A minibinder against a putative periplasmic protein from Helicobacter

The target is a putative periplasmic protein from Helicobacter, or possibly one domain of it: MKKKTLGVLFFAALFAKEESFITIEEYGKELYKNPRGIGCIHCHGSDGRGGVIASYKHKNIPKILKAPDITVLDFETFKKRTLMDKGVMPKYHLTDTELQAIFAFLHSNLNP

The starting minibinder has this sequence: STKDIFRYIADNPEGVPNLTAMRAIATGNLRRLEAEEARGELISDDDREMMEILRELLPKLAALEAKASQ

Here is the predicted structure of the unmutated complex.
């Protein structure tokens, strides 16, 4: 145990540190911040609950451009709106797996 | 319409409380349209107009962000 086993455990710890495992929710949190495009966090906030982005007027009526609360959506609605080419939200090219991960984060204990 | 929203904001950029979010929205929309055009996809007159508006808006937002960080 002393000679080779100790050296192997030491090297295994270094390799394990480089190959860290994450949960789907932790993966989703990282994708939420960096989905290979403009991070969701910039508009929807760190918790997905949204906020005011800008105000504008339409025919002299004041309006608010708001990022909605996406934590209350079911998955099909979340997926549809994320992939939809409509409105001011940028269109994203995310896989079902990536969308499932982000959705899992938004509904997890990592996002109380 | 989306174009009309960007037109108003491009004309009134000082009234944008969340410059980071507005810049992100403008950048994402412009990049998407440019990618569609580069792939040879059909670009409507409204989309072409929106691209021009976004190209006008982005420098204004960048200047406001720089000023706000002083």
């Amino acid at each position: 145990m002393k000679k080779k086993t100790l050296g192997v455990l030491f090297f295994a710890a270094l390799f394990a540190k480089e190959e860290s495992f994450i949960t789907i929710e932790e993966y989703g949190k990282e994708l939420y911040k960096n989905p290979r495009g403009i991070g969701c966090i910039h508009c929807h906030g760190s918790d997905g609950r949204g906020g005011v982005i800008a105000s504008y007027k339409h025919k002299n009526i004041p309006k608010i451009l708001k990022a909605p609360d996406i934590t209350v959506l079911d998955f099909e609605t979340f997926k549809k709106r994320t992939l939809m080419d409509k409105g001011v939200m940028p269109k994203y090219h995310l896989t079902d797996t990536e969308l499932q991960a982000i959705f899992a984060f938004l509904h997890s204990n990592l996002n109380p | 319409s989306t174009k009309d929203i960007f037109r108003y904001i491009a004309d009134n950029p000082e009234g944008v409380p969340n410059l980071t979010a507005m810049r992100a929205i403008a950048t994402g929309n412009l990049r998407r349209l440019e990618a569609e055009e580069a792939r040879g996809e059909l670009i409507s007159d409204d989309d072409r107009e929106m691209m021009e508006i976004l190209r006008e808006l982005l420098p204004k937002l960048a200047a406001l962000e720089a000023k706000a960080s002083q």

All structures and outcomes here are computed predictions, and none has been confirmed by experiment.

The first trial, Y8D, is expected to enhance affinity. Tyr8, in the binder's first helix, lies against Tyr56 and Lys57 on a target strand. Aspartate keeps those neighbours and also hydrogen-bonds to the target's His58. Elsewhere, binder Asp4 meets His58, binder Ile9 meets Tyr56, and the backbone of binder Gly15 pairs with that of target Ser55. The smaller, polar side chain may let the binder settle closer along the strand. This variant becomes the current lead.

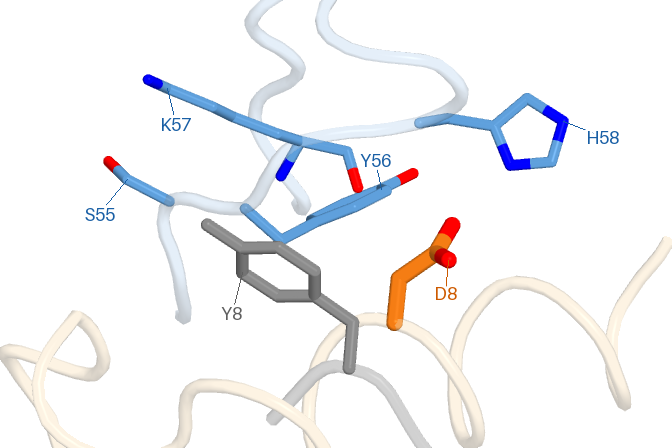
Y8D beside target Ser55, Tyr56, Lys57 and His58, with the old side chain gray, the new one orange and target residues blue. In every panel, a dashed line is a polar contact in that particular model; some don't hold up in repeat predictions, and the text doesn't count them.

In trial 2, N29L is predicted to be harmful. Asn29, in the binder's second helix, hydrogen-bonds to the backbone of Val88 in a target loop. Leucine touches Val88, but its side chain cannot form that bond, which probably explains the loss. Some first-helix contacts also disappear. Asn29 stays.

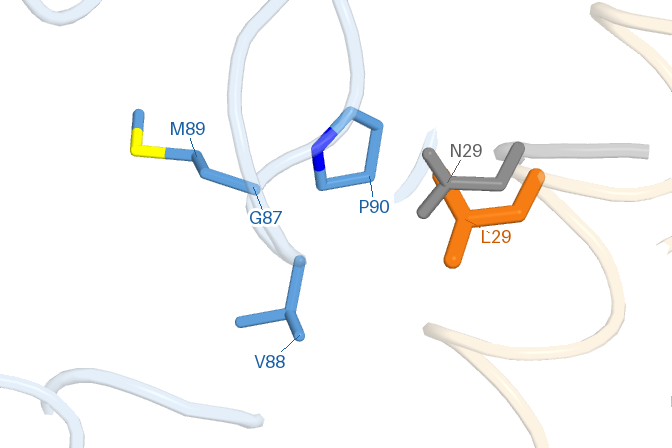
N29L beside target Gly87, Val88, Met89 and Pro90.

Trial 3 makes R32N, and computed binding goes up. Arg32, further along the binder's second helix, forms a salt bridge with target Asp85. Asparagine exchanges it for a hydrogen bond to the backbone of target Lys91. A short amide may cost less to hold in place than a long, flexible arginine. The mutation joins the current lead.

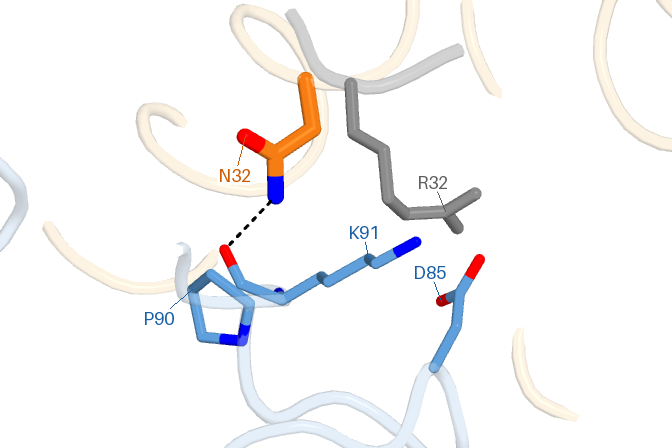
R32N with target Asp85, Pro90 and Lys91.

F6W, in trial 4, is expected to reduce affinity greatly. Both rings rest on target Val88 from the first helix, but with tryptophan the second helix changes partners: binder Ala21 leaves target Cys43 and Ile53 for His42, and binder Met22 loses target Leu65. The larger ring seems to disturb the fit well beyond its own site, and it is not kept.

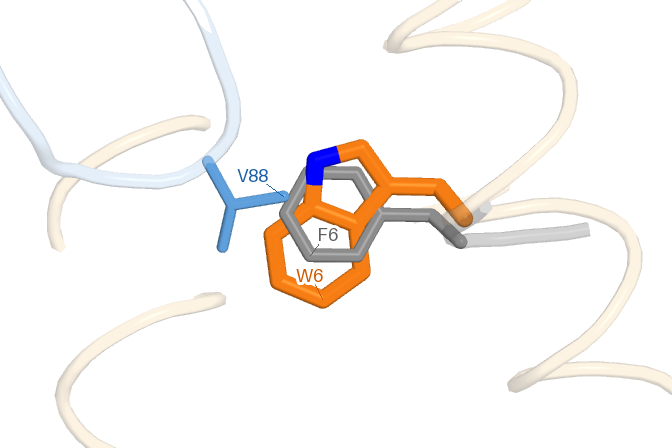
F6W next to target Val88.

Trial 5, G15K, is predicted to be harmless, though no improvement. This binder loop residue bonds to target Ser55 from backbone to backbone, which lysine does as well as glycine. The side chain appears to matter little, and the current lead retains Gly15.

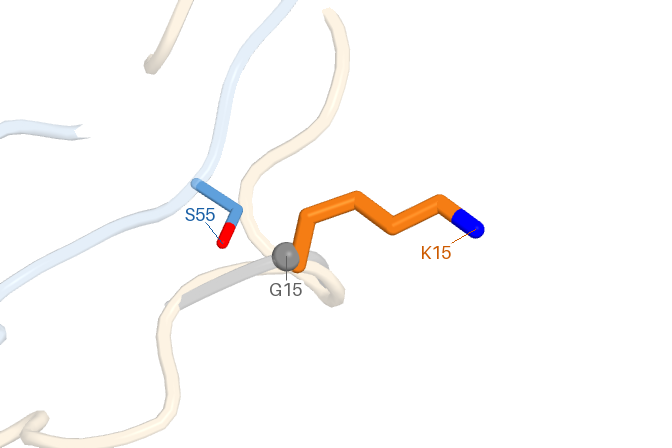
G15K next to target Ser55.

With F6I in trial 6, computed binding holds steady. Isoleucine only grazes target Val88, where phenylalanine makes fuller contact. Binder Ile9 gains target Ala54, while binder Met22 loses target Leu65. Position 6 thus seems to tolerate a smaller hydrophobic group better than a larger one. Phe6 remains.

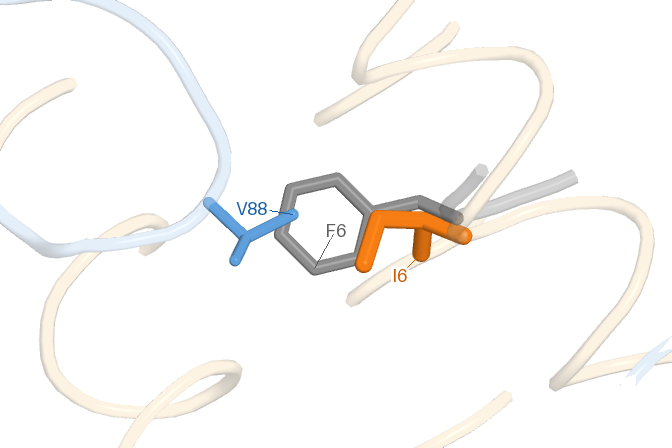
F6I next to target Val88.

In trial 7, A21H is predicted to be very harmful. Ala21, in the binder's second helix, fits its methyl group against target Cys43 and Ile53. The histidine variant cannot be placed reliably on the target, so its contacts are unknown, but lack of room for the ring is a likely cause. Alanine is retained.

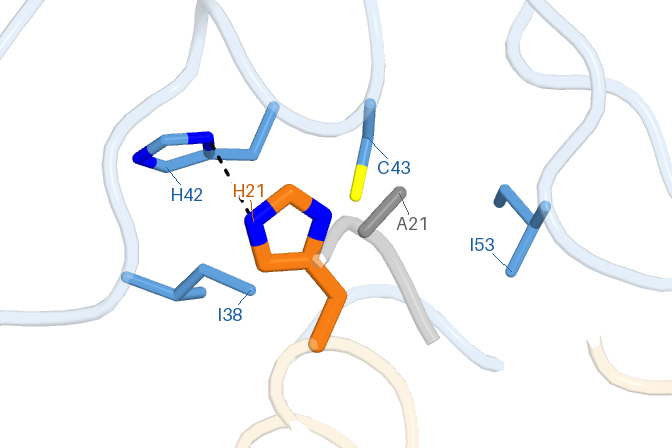
A21H among target Ile38, His42, Cys43 and Ile53.

Trial 8 brings N29V, and computed binding goes down. The hydrogen bond to the backbone of target Val88 gives way to glancing contact with Val88 and Pro90, although binder Ala24 picks up target Ile38. As with leucine, a nonpolar group appears to be a poor substitute for the amide. The mutation is dropped.

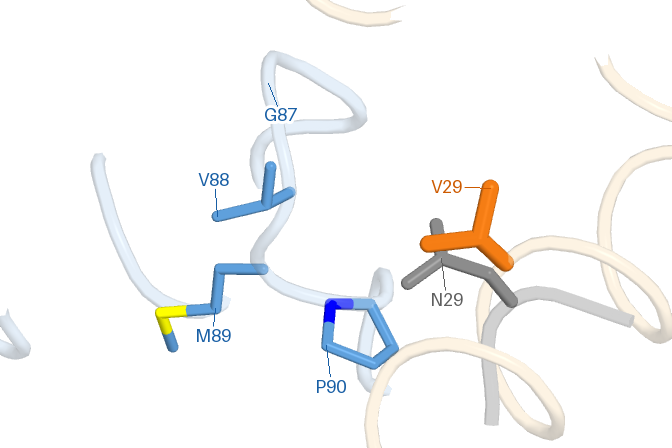
N29V beside target Gly87, Val88, Met89 and Pro90.

D8E, in trial 9, is expected to leave affinity about the same. Glutamate still lies against target Tyr56 and Lys57 but loses the contact and hydrogen bond with His58. That bond therefore seems dispensable, and may not be the main reason for the earlier gain from Y8D. The current lead keeps Asp8.

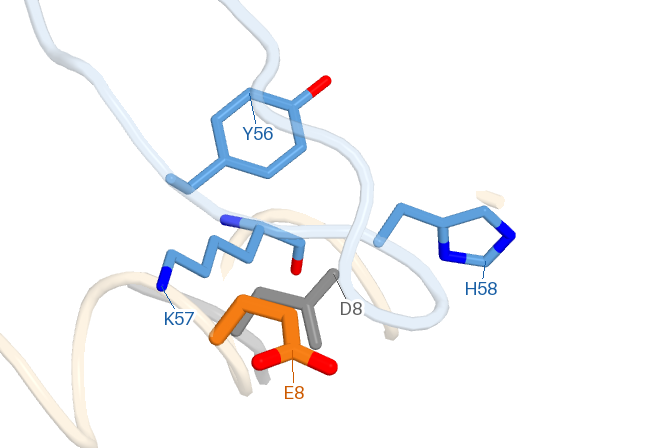
D8E with target Tyr56, Lys57 and His58.

Trial 10, N18D, is expected to reduce affinity. In the current lead this binder loop residue only brushes target His42, Val52 and Ile53, and aspartate does likewise, so the local contacts do not explain the result. The added charge may shift the loop, since nearby binder Met22 loses target Leu65. Asn18 stays.

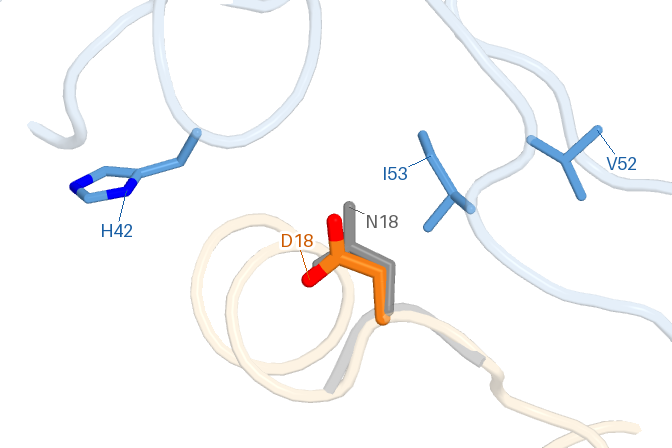
N18D near target His42, Val52 and Ile53.

Computed binding is essentially unchanged by D4S in trial 11. Asp4, in the binder's first helix, rests against target His58, which the shorter serine scarcely reaches. The contact apparently contributes little, and the mutation is not carried forward.

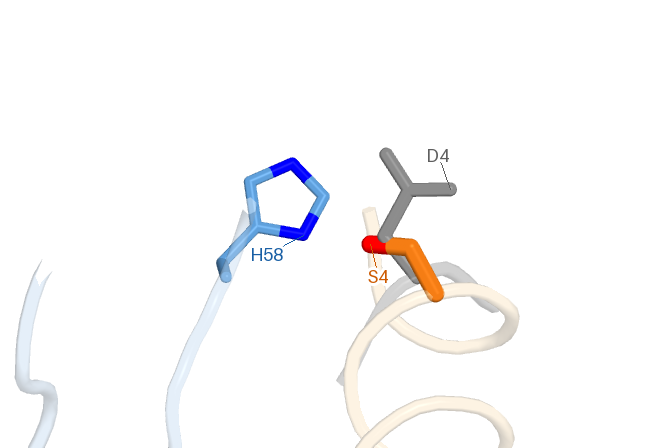
D4S next to target His58.

Trial 12 makes M22D, and computed binding goes down sharply. Met22, in the binder's second helix, lies on the hydrophobic side chains of target Ile53 and Leu65. With aspartate, no dependable arrangement of the complex emerges. Burying a carboxylate here would strip away its water without supplying a polar partner, a plausible reason for the loss. Methionine is kept.

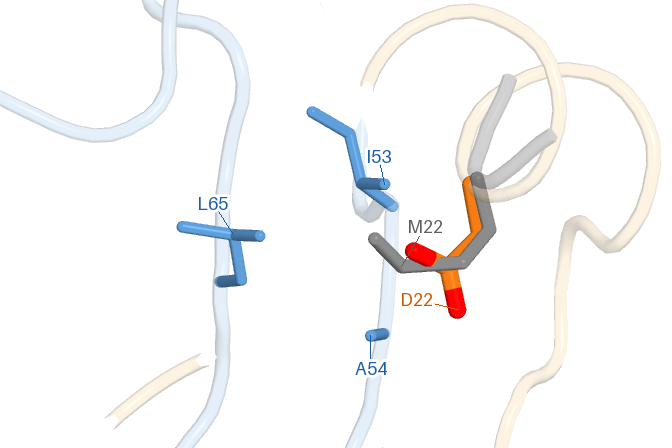
M22D with target Ile53, Ala54 and Leu65.

In trial 13, S1P is predicted to be helpful. Neither serine nor proline at the binder's N-terminus makes lasting contact with the target, so the contacts offer no explanation. Proline might steady the start of the first helix, but that is conjecture. Pro1 enters the current lead.

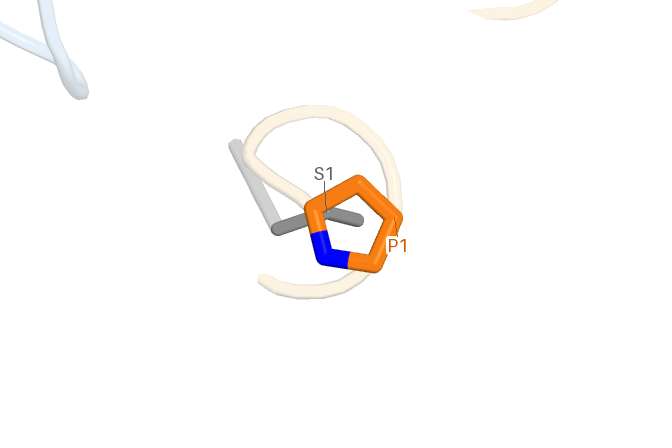
S1P, with no target residue close enough to be drawn.

I25L, in trial 14, is expected to enhance affinity. Ile25, in the binder's second helix, touches target Cys43, Ile53 and Val88. Leucine keeps only Val88, while binder Ile9 gains target Ala54. Leucine generally suits a helix better than the beta-branched isoleucine, and its shape may ease the fit of its neighbours even though it touches less of the target itself. This variant becomes the current lead.

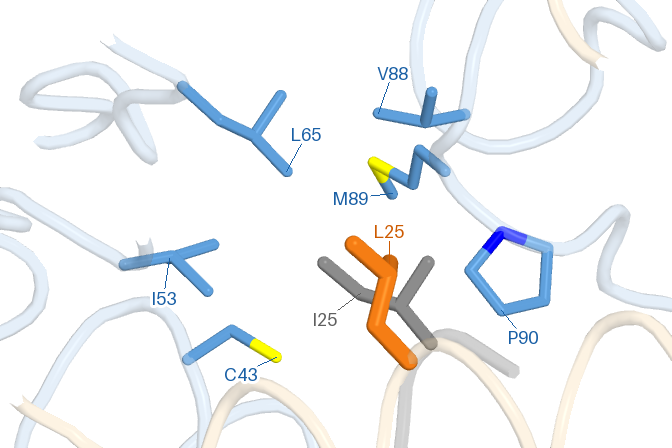
I25L among target Cys43, Ile53, Leu65, Val88, Met89 and Pro90.

Trial 15, N29T, is predicted to be strongly harmful. Threonine sits against target Val88 without making asparagine's hydrogen bond to its backbone. Binder Phe6, Ile9 and Pro17 also lose target Val88, Ala54 and Ile53, respectively. Polarity alone appears insufficient, perhaps because the hydroxyl lacks the amide's reach. Asn29 is retained.

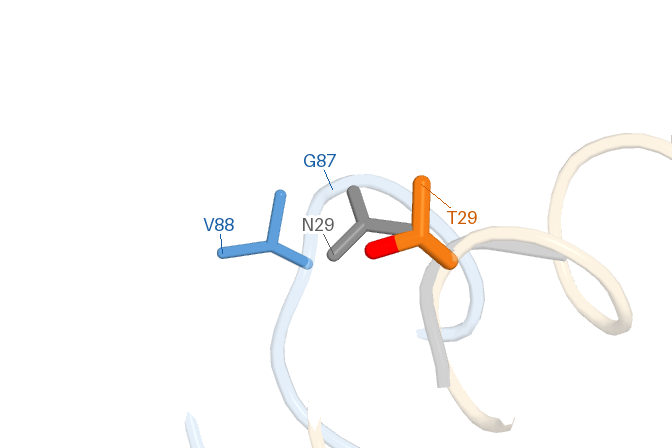
N29T beside target Gly87 and Val88, with the old binder laid onto the new pose.

Trial 16 repeats D8E on the current lead, and computed binding again stays level. Glutamate keeps target Tyr56 and Lys57 and gives up the bond to His58. Binder Asp4 also loses His58, while the backbone of binder Gly15 gains a hydrogen bond to target Ser55. His58 again looks like an optional partner, and Asp8 remains.

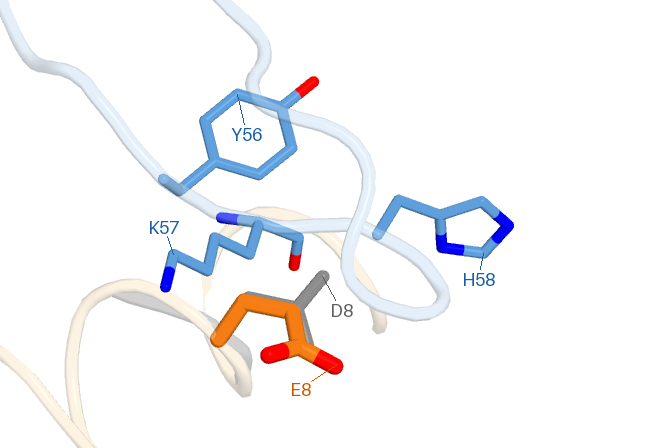
D8E with target Tyr56, Lys57 and His58.

D8N, in trial 17, is predicted to be harmless. Like aspartate, asparagine touches target Tyr56 and hydrogen-bonds to His58, and it now bonds to the backbone of Lys57. Binder Asp4 and Gly15 change as in the preceding trial. A negative charge seems unnecessary at position 8, but with no gain the current lead stands.

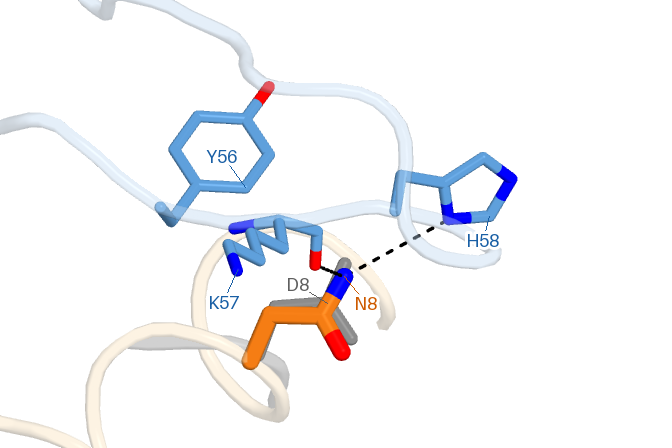
D8N with target Tyr56, Lys57 and His58.

In trial 18, L25F is expected to reduce affinity substantially. Where leucine meets only target Val88, phenylalanine also reaches Ile53, Leu65 and Pro90. However, binder Thr2 loses its hydrogen bond to the backbone of target Gly87, and binder Ile5 and Phe6 come off Val88. The ring probably wedges the first helix away from this target loop. Leucine stays.

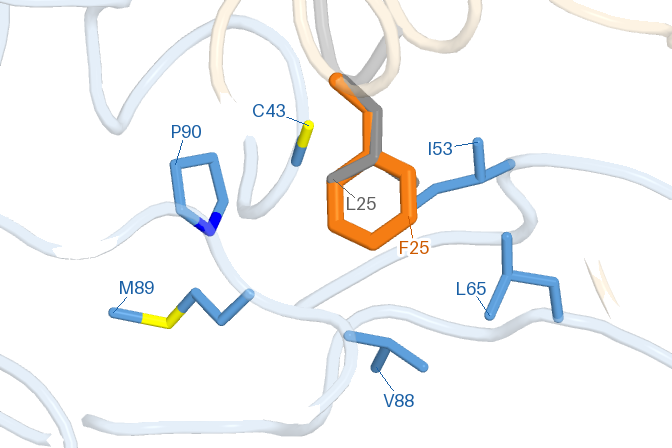
L25F among target Cys43, Ile53, Leu65, Val88, Met89 and Pro90.

With N29A in trial 19, computed binding goes down steeply. Alanine loses the hydrogen bond to the backbone of target Val88 and makes only faint contact with Pro90. So small a residue is unlikely to crowd anything, which points to the missing bond as the common weakness of the replacements at this position. Asn29 is kept.

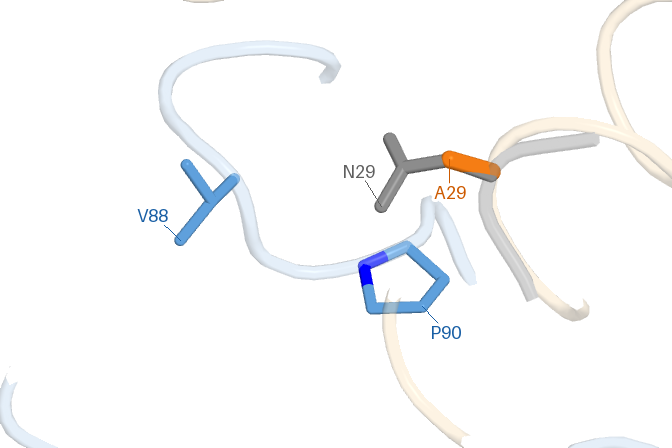
N29A beside target Val88 and Pro90.

The best design overall carries S1P, Y8D, I25L and R32N. It is predicted to bind far better than the starting design, with a confidently modelled interface. Its sequence is: PTKDIFRDIADNPEGVPNLTAMRALATGNLRNLEAEEARGELISDDDREMMEILRELLPKLAALEAKASQ

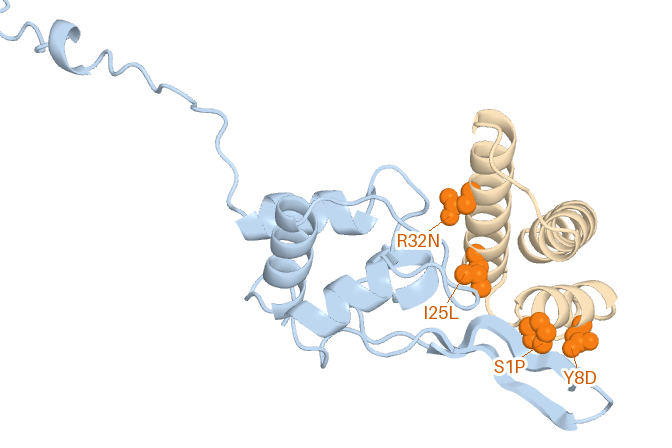
The whole final complex, with the target pale blue, the binder pale orange and the side chains that differ from the start as orange spheres.

Against this target, the predictions favor a closely sized hydrophobic centre. On the binder, that means a small Ala21 against target Cys43 and Ile53, a nonpolar Met22 against Ile53 and Leu65, and Leu25 and Phe6 against Val88, with isoleucine also tolerated at position 6. Beside this centre they favor short amides that bond to the backbone of the target's loop: binder Asn29 to Val88, which no tested replacement matches, and binder Asn32 to Lys91.

Along the target's strand the predictions are more permissive. Aspartate is preferred to tyrosine at binder position 8, where glutamate and asparagine serve about as well, and positions 4 and 15 accept the substitutions tried. The changes they disfavor are bulkier rings at binder positions 6, 21 and 25, aspartate at 18 or 22, and loss of the amide at 29.